Target, a copper-binding protein of the plastocyanin/azurin family from Halobacteria (possibly one domain of it): MAQETVKMEEYSFDPVRKTVSPDTAVVWKNVGSASHVVDSVQFHDVADQWQLRTQVLRSGDSAVYEFSEEGIYEYYCGLQGEDMCGVVLVGDVSLSKRLPCE
Starting binder, a nanobody: QVQLVESGGGLVQAGGSLRLSCAASGRIDEIALMGWFRQAPGKEREFVAVVFIEDNQTDYAHSVKGRFTISRDNAKNTVYLQMNSLKPEDTAVYYCAVDEDLYRMSEFDYWGQGTQVTVSS

A model of the two together, with the target as the first chain:
């Protein structure tokens, strides 16, 4: 299983847009000092519905989700709100619209 | 099983300060974090600040960081929110909340009834 990382910094996900292949585990790692929650959302109609709601992730904590199907999977930090957001692009897909945090 | 009582809200001019209090009582032994949320009319409730009971670490919403300070009275199970440099955008009902299991903030176990803060321009 491939594994890819998205960093959670003080008020941002890095990268905001992460492209992976199907059957990839994405790890959100909190590398800052502020606490975060990864919370699934559908900002755009073209994006897929999915369900992820992590516990509070303090400095050094991680959460993982395995993506099996192609799609567009949007999320945000449940503490900071939509100004801290991201997307995982699984497979040969793209999102032409802006995210709230861009 | 946990009762939360907020106080300290009111009307203040922009640039002013207020201090909110939240006293927790009842079955408080397993509280993991205490925090403040706010809800303006027509908007969703949003996170403001939290303190973790185990180590007294604090976190803030980006919009209030540097202006608001959460603190805790160790002896009284009371948290405070010192709100400085208030803006009209801070106008909301402020809710105290506690959680026993470090769940996502929208799923906090217990909530107070709220205290109104109004910031006039």

Residues are numbered sequentially along each chain as shown, not by an antibody scheme. Proteins of this family typically carry electrons, with a bound copper ion as the carrier.

The structures and the effects of every substitution were computed, not measured in an experiment, so whether any of these designs really binds is unknown.

The site on the target was built from loops. Its residues were Y11, S33, A34, S35, V37, R53, Q55, V56, R58, L79 and Q80: a mixture of small polar, greasy and positively charged groups.

In the starting model, the binder met this surface with three regions. From CDR2, F52 lay against target V56 and R58, D55 formed a salt bridge with target R58, and D59 sat against target A34 and S35, its side chain hydrogen-bonding to both the backbone and the side chain of S35. From the framework, F47 rested on target L79, H62 touched target Y11, and the backbones of Y60 and H62 each hydrogen-bonded to target Q80. From CDR3, M105 covered target L79 and E107 formed a salt bridge with target R53.

Each step below applied one substitution to the parent, the best design so far. A substitution was carried forward only if it improved on the parent. Pause at each heading and guess the outcome before reading on.

## Step 1: M105→L

M105→L, in CDR3, was predicted to be harmless: the computed affinity hardly moved, and the parent stayed as it was. The binder's methionine had rested on target L79, and the leucine that replaced it did the same. Both side chains are greasy and of similar size, which probably explains why the exchange cost nothing and gained nothing.

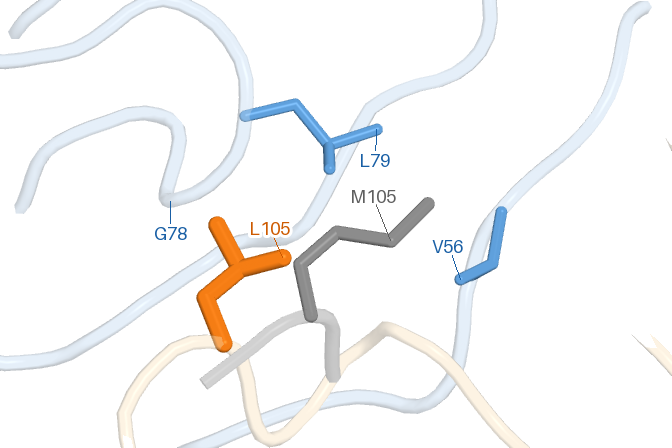
The M105→L substitution in close-up, with the old side chain in gray, the new one in orange and target residues V56, G78 and L79 in blue. The close-ups each come from a single predicted structure, whose polar contacts are dashed; the text goes by what most predictions agree on, which may be fewer bonds.

## Step 2: F52→L

Predicted affinity decreased greatly with F52→L, in CDR2, and the substitution was dropped. In the parent, the phenylalanine lay against target V56 and R58. With leucine, the modelling gave no dependable placement of the binder, so no new contacts can be described. Leucine is also greasy, but it is smaller and has no aromatic ring; the likely inference is that greasiness alone was not enough here.

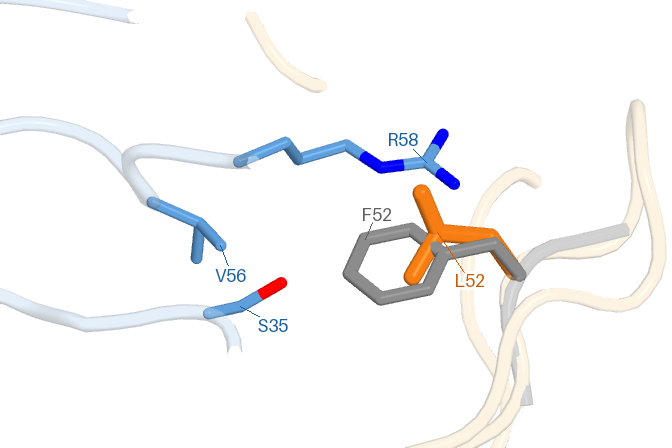
The F52→L substitution in close-up, with the variant laid onto the earlier design's pose and target residues S35, V56 and R58 drawn.

## Step 3: D59→E

D59→E, in CDR2, was predicted to be very harmful, and the parent was kept. The aspartate had touched target A34 and S35, and its side chain had hydrogen-bonded to the backbone and the side chain of S35. Glutamate carries the same negative charge on a side chain one carbon longer, yet the variant could not be placed with confidence. Since the charge was unchanged, the extra length is the probable culprit.

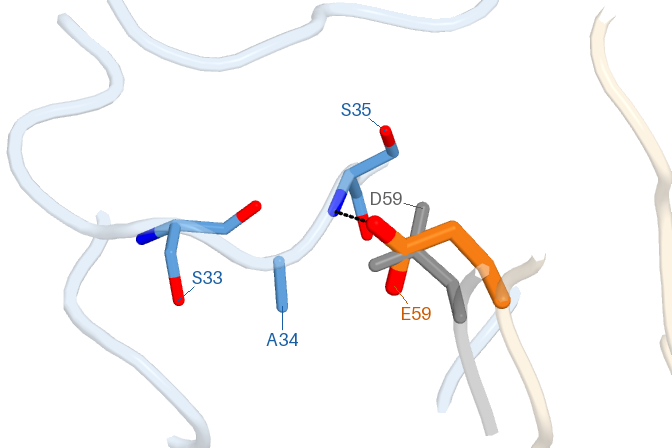
The D59→E substitution in close-up, with target residues S33, A34 and S35 drawn.

## Step 4: S106→L

With S106→L, in CDR3, predicted affinity increased plainly, and the variant became the new parent. The serine had made no steady contact with the target. The leucine reached target L79, a greasy residue already met by F47 and M105 of the binder. A small polar side chain had given way to a larger greasy one beside a greasy partner, and that added contact probably accounts for at least part of the gain.

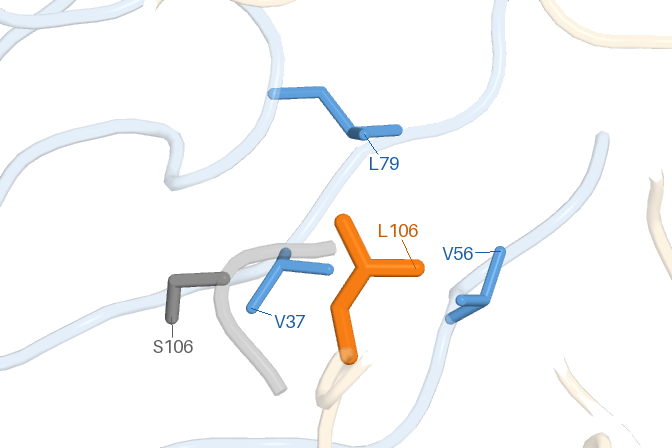
The S106→L substitution in close-up, with the old binder laid onto the new pose and target residues V37, V56 and L79 drawn.

## Step 5: Q57→Y

Q57→Y, in CDR2, was predicted to be very harmful, so the parent stood. The glutamine had rested against target R58 and hydrogen-bonded to it. The tyrosine still lay against R58 but lost that hydrogen bond. Elsewhere, the binder's Y103 gained contacts with target R53 and T54, including a hydrogen bond to the backbone of R53, while the backbone hydrogen bond from binder Y60 to target Q80 disappeared. Tyrosine's bulk may have disturbed the fit, but the mixed contacts do not fully explain so large a drop.

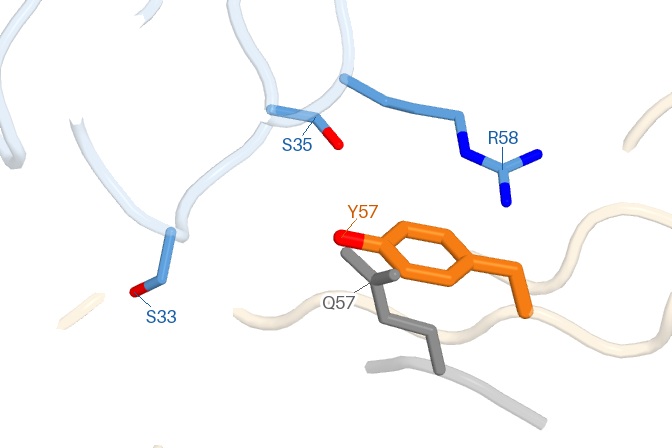
The Q57→Y substitution in close-up, with target residues S33, S35 and R58 drawn.

## Step 6: F52→G

Predicted affinity fell steeply with F52→G, and the parent was unchanged. In this parent, the CDR2 phenylalanine touched target S35 as well as V56 and R58. Glycine has no side chain with which to cover any of them, and the model offered no reliable placement for the variant. Losing the whole aromatic group is the simplest explanation.

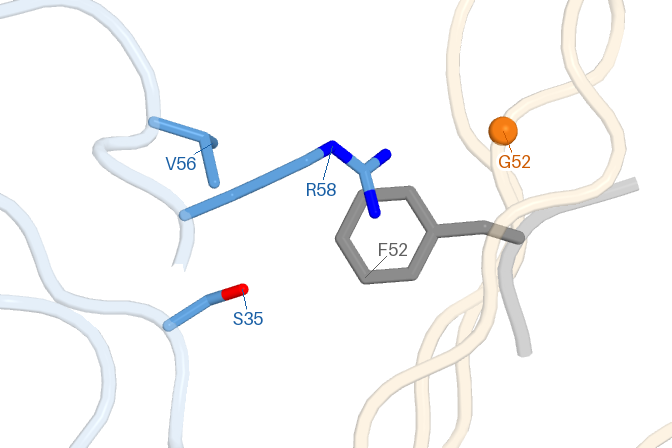
The F52→G substitution in close-up, with target residues S35, V56 and R58 drawn.

## Step 7: L102→G

L102→G, in CDR3, was predicted to be harmless, with computed affinity about level with the parent, which was retained. The leucine had only grazed target Q55 and V56, and the glycine only grazed V56. A side chain with so little contact had little to lose, which is probably why its removal made no real difference.

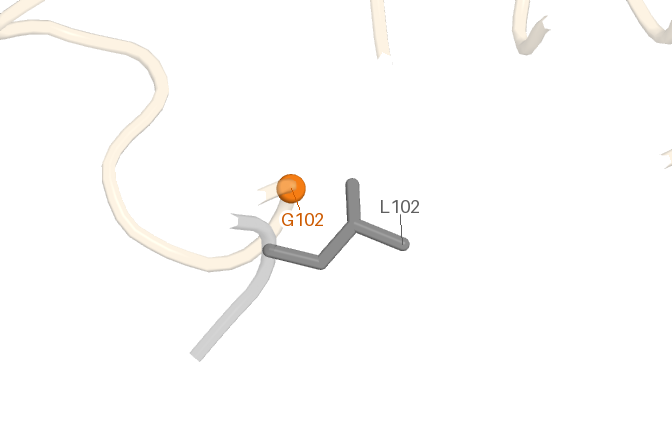
The L102→G substitution in close-up, with no target residue close enough to be drawn.

## Step 8: L102→E

No real change in predicted affinity followed L102→E, at the same CDR3 position, and the parent remained in place. Where the leucine had made marginal contact with target Q55 and V56, the glutamate kept only a marginal one with V56. Swapping a greasy side chain for a negatively charged one is a drastic change in chemistry, so the flat result suggests that this position lay largely outside the working interface.

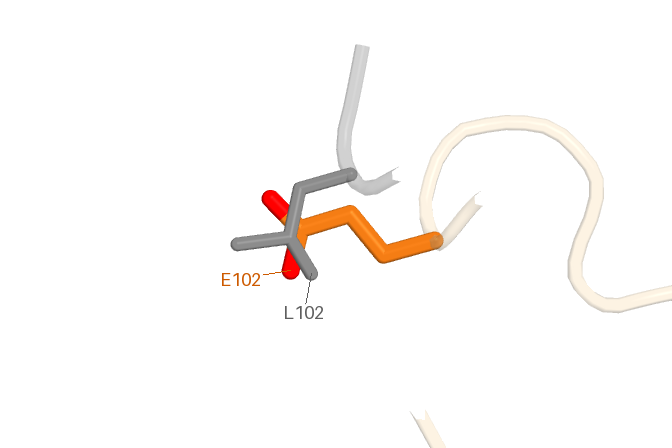
The L102→E substitution in close-up, with no target residue close enough to be drawn.

## Step 9: D59→G

D59→G was predicted to be very harmful and was not carried forward. The CDR2 aspartate's side chain had supplied two hydrogen bonds to target S35, one to its backbone and one to its side chain, along with contact to A34. Glycine has no side chain to offer either, and no trustworthy pose emerged. The loss of those polar contacts is a reasonable explanation.

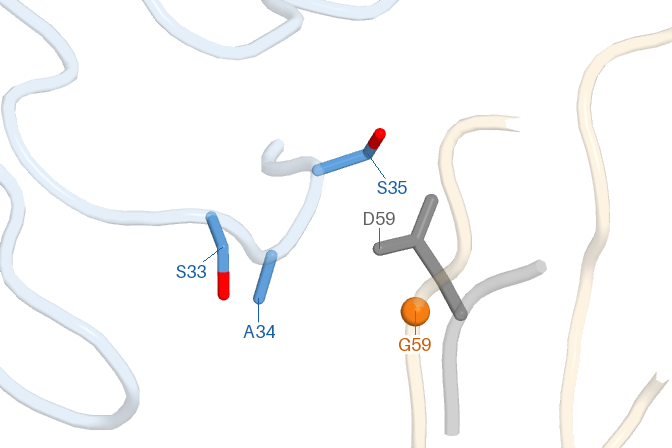
The D59→G substitution in close-up, with target residues S33, A34 and S35 drawn.

## Step 10: D55→M

With D55→M, in CDR2, predicted affinity decreased greatly, and the parent was kept. The aspartate had formed a salt bridge with target R58. Methionine is uncharged and cannot replace that pairing of opposite charges; the variant's placement was also too uncertain to show any substitute contact. The missing negative charge is the likeliest reason for the drop.

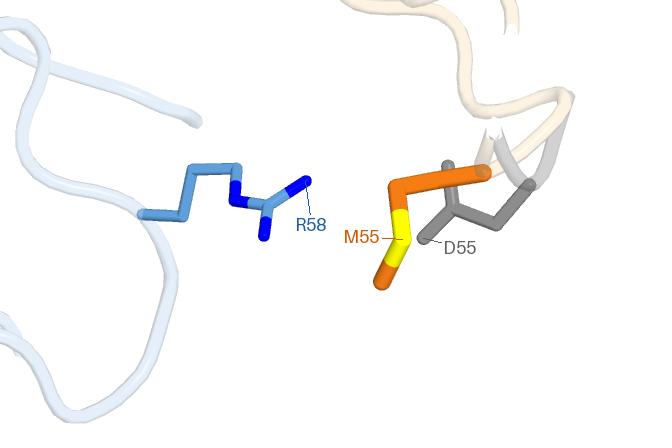
The D55→M substitution in close-up, with target residue R58 drawn.

## Step 11: Q57→R

Q57→R, in CDR2, was predicted to be harmful, plainly though not as severely as the tyrosine at this position, and the parent stayed. The glutamine had hydrogen-bonded to target R58 and rested against it. The arginine still touched R58, but it brought a second positive charge close to the one already there. Repulsion between like charges probably contributed to the loss.

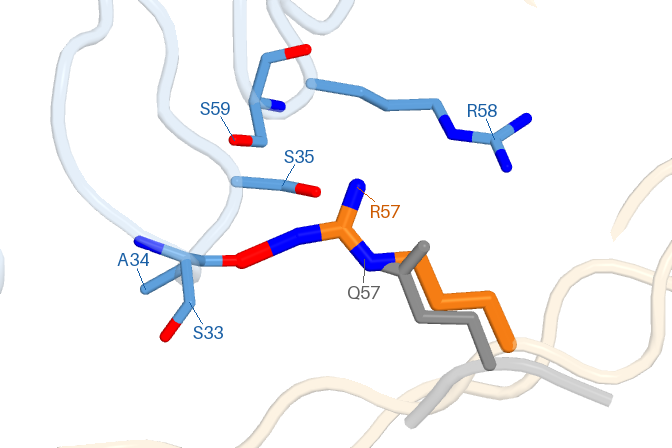
The Q57→R substitution in close-up, with target residues S33, A34, S35, R58 and S59 drawn.

## Step 12: Q57→H

Predicted affinity increased plainly with Q57→H, which was carried forward into a new parent. The histidine gave up the glutamine's hydrogen bond to target R58 but stayed in contact with that residue. Meanwhile, the binder's L106 gained contact with target V56. That extra greasy contact may have helped, although the contacts do not settle why histidine outdid glutamine. An aromatic ring alone cannot be the answer, because tyrosine had one too.

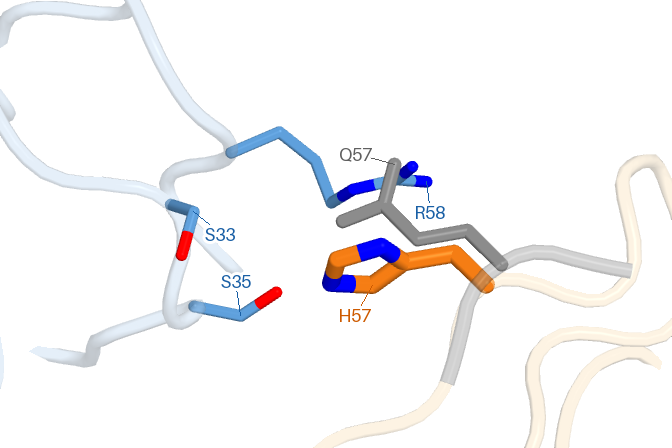
The Q57→H substitution in close-up, with target residues S33, S35 and R58 drawn.

## Step 13: A32→K

A32→K, in CDR1, was predicted to be harmless, leaving both the computed affinity and the parent essentially where they were. Neither the alanine nor the lysine made a steady contact with the target. Two CDR3 contacts did vanish from the model, M105 with target R53 and L106 with target V56, yet no clear penalty followed. The contacts do not explain why.

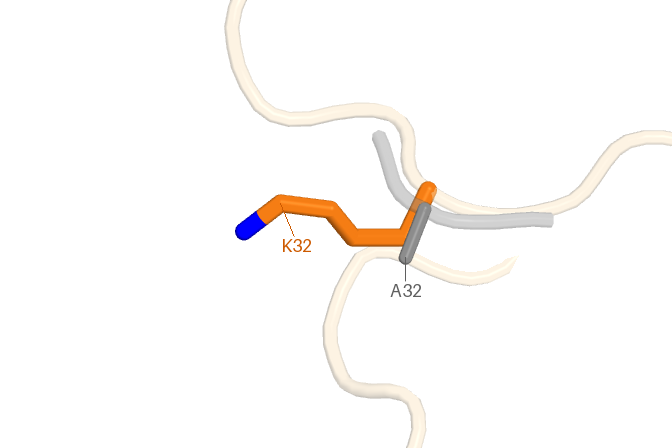
The A32→K substitution in close-up, with no target residue close enough to be drawn.

## Step 14: F52→Y

F52→Y was predicted to be very harmful, and the parent held its place. The CDR2 phenylalanine had covered target S35, V56 and R58; the tyrosine kept only R58. Around it, M105 exchanged target R53 for V56 and L79, L106 exchanged V56 for G78, and D59 lost A34. Tyrosine keeps the aromatic ring but adds a polar hydroxyl group, which may have suited this spot poorly.

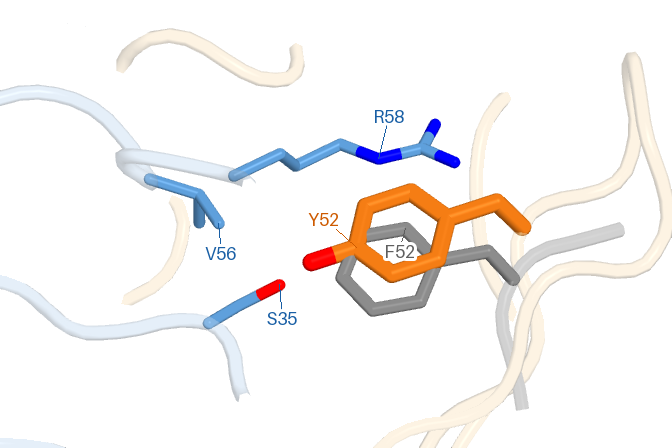
The F52→Y substitution in close-up, with target residues S35, V56 and R58 drawn.

## Step 15: F52→E

A large decrease in predicted affinity came with F52→E, so the parent was not replaced. The phenylalanine's contacts with target S35, V56 and R58 could not be traced in the variant, which had no dependable pose. Glutamate could in principle attract the positive R58, but it is neither greasy nor aromatic. Its charge evidently did not compensate in the prediction.

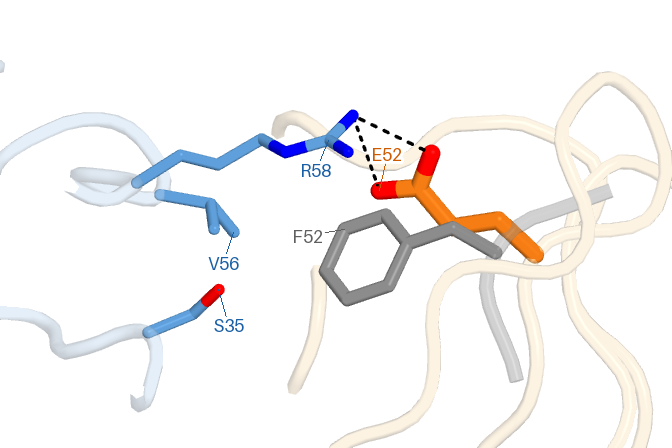
The F52→E substitution in close-up, with target residues S35, V56 and R58 drawn.

## Step 16: I31→T

I31→T, in CDR1, was predicted to be helpful, a plain improvement that made the variant the new parent. Neither the isoleucine nor the threonine made a steady contact with the target, and the model even lost the contact between binder L106 and target L79. The gain therefore has no explanation in the listed contacts.

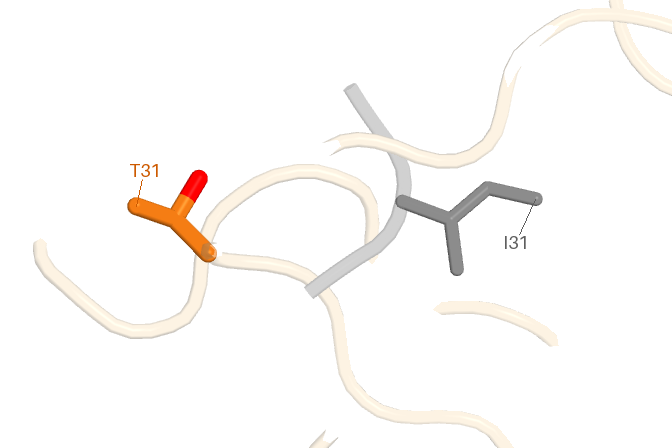
The I31→T substitution in close-up, with the old binder laid onto the new pose and no target residue close enough to be drawn.

## The final design

The best design overall combined S106→L, Q57→H and I31→T, and its predicted affinity was far above that of the starting binder: QVQLVESGGGLVQAGGSLRLSCAASGRIDETALMGWFRQAPGKEREFVAVVFIEDNHTDYAHSVKGRFTISRDNAKNTVYLQMNSLKPEDTAVYYCAVDEDLYRMLEFDYWGQGTQVTVSS

Its interface was modelled with confidence. F52, D55, H57 and D59 held the CDR2 side, while L106 touched target V37 and V56 and its backbone hydrogen-bonded to R53. M105 now lay against R53, and the framework contacts of F47, Y60 and H62 remained.

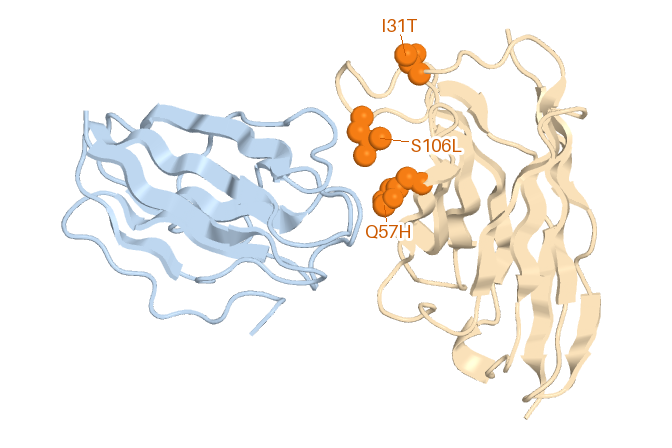
The whole final complex, with the target in pale blue, the binder in pale orange and the side chains that differ from the start as orange spheres.

## What this target wants from a binder

The predictions favor keeping three CDR2 residues. Position 52 wants phenylalanine against target S35, V56 and R58: leucine, glycine, tyrosine and glutamate were all predicted to be very harmful. Position 59 wants aspartate for target S35, since neither a longer acid nor glycine served. Position 55 favors a negative charge facing target R58, though methionine was the only replacement tested.

Position 57, also beside R58, was more adjustable. Histidine was favored over glutamine, while arginine and tyrosine were predicted to be harmful. Avoid adding positive charge here, and do not assume that any aromatic residue will do.

In CDR3, the predictions favor a greasy side chain at 106, near target V37, V56 and L79, although leucine was the only replacement tested. Position 105 accepted either methionine or leucine, at least before the other changes were made. Position 102 tolerated very different side chains and appears to matter little.

In CDR1, threonine at 31 was favored for reasons the contacts do not reveal, and lysine at 32 made no clear difference. F47, Y60 and H62 touched the target throughout the starting and final models but were never varied, so their importance remains untested.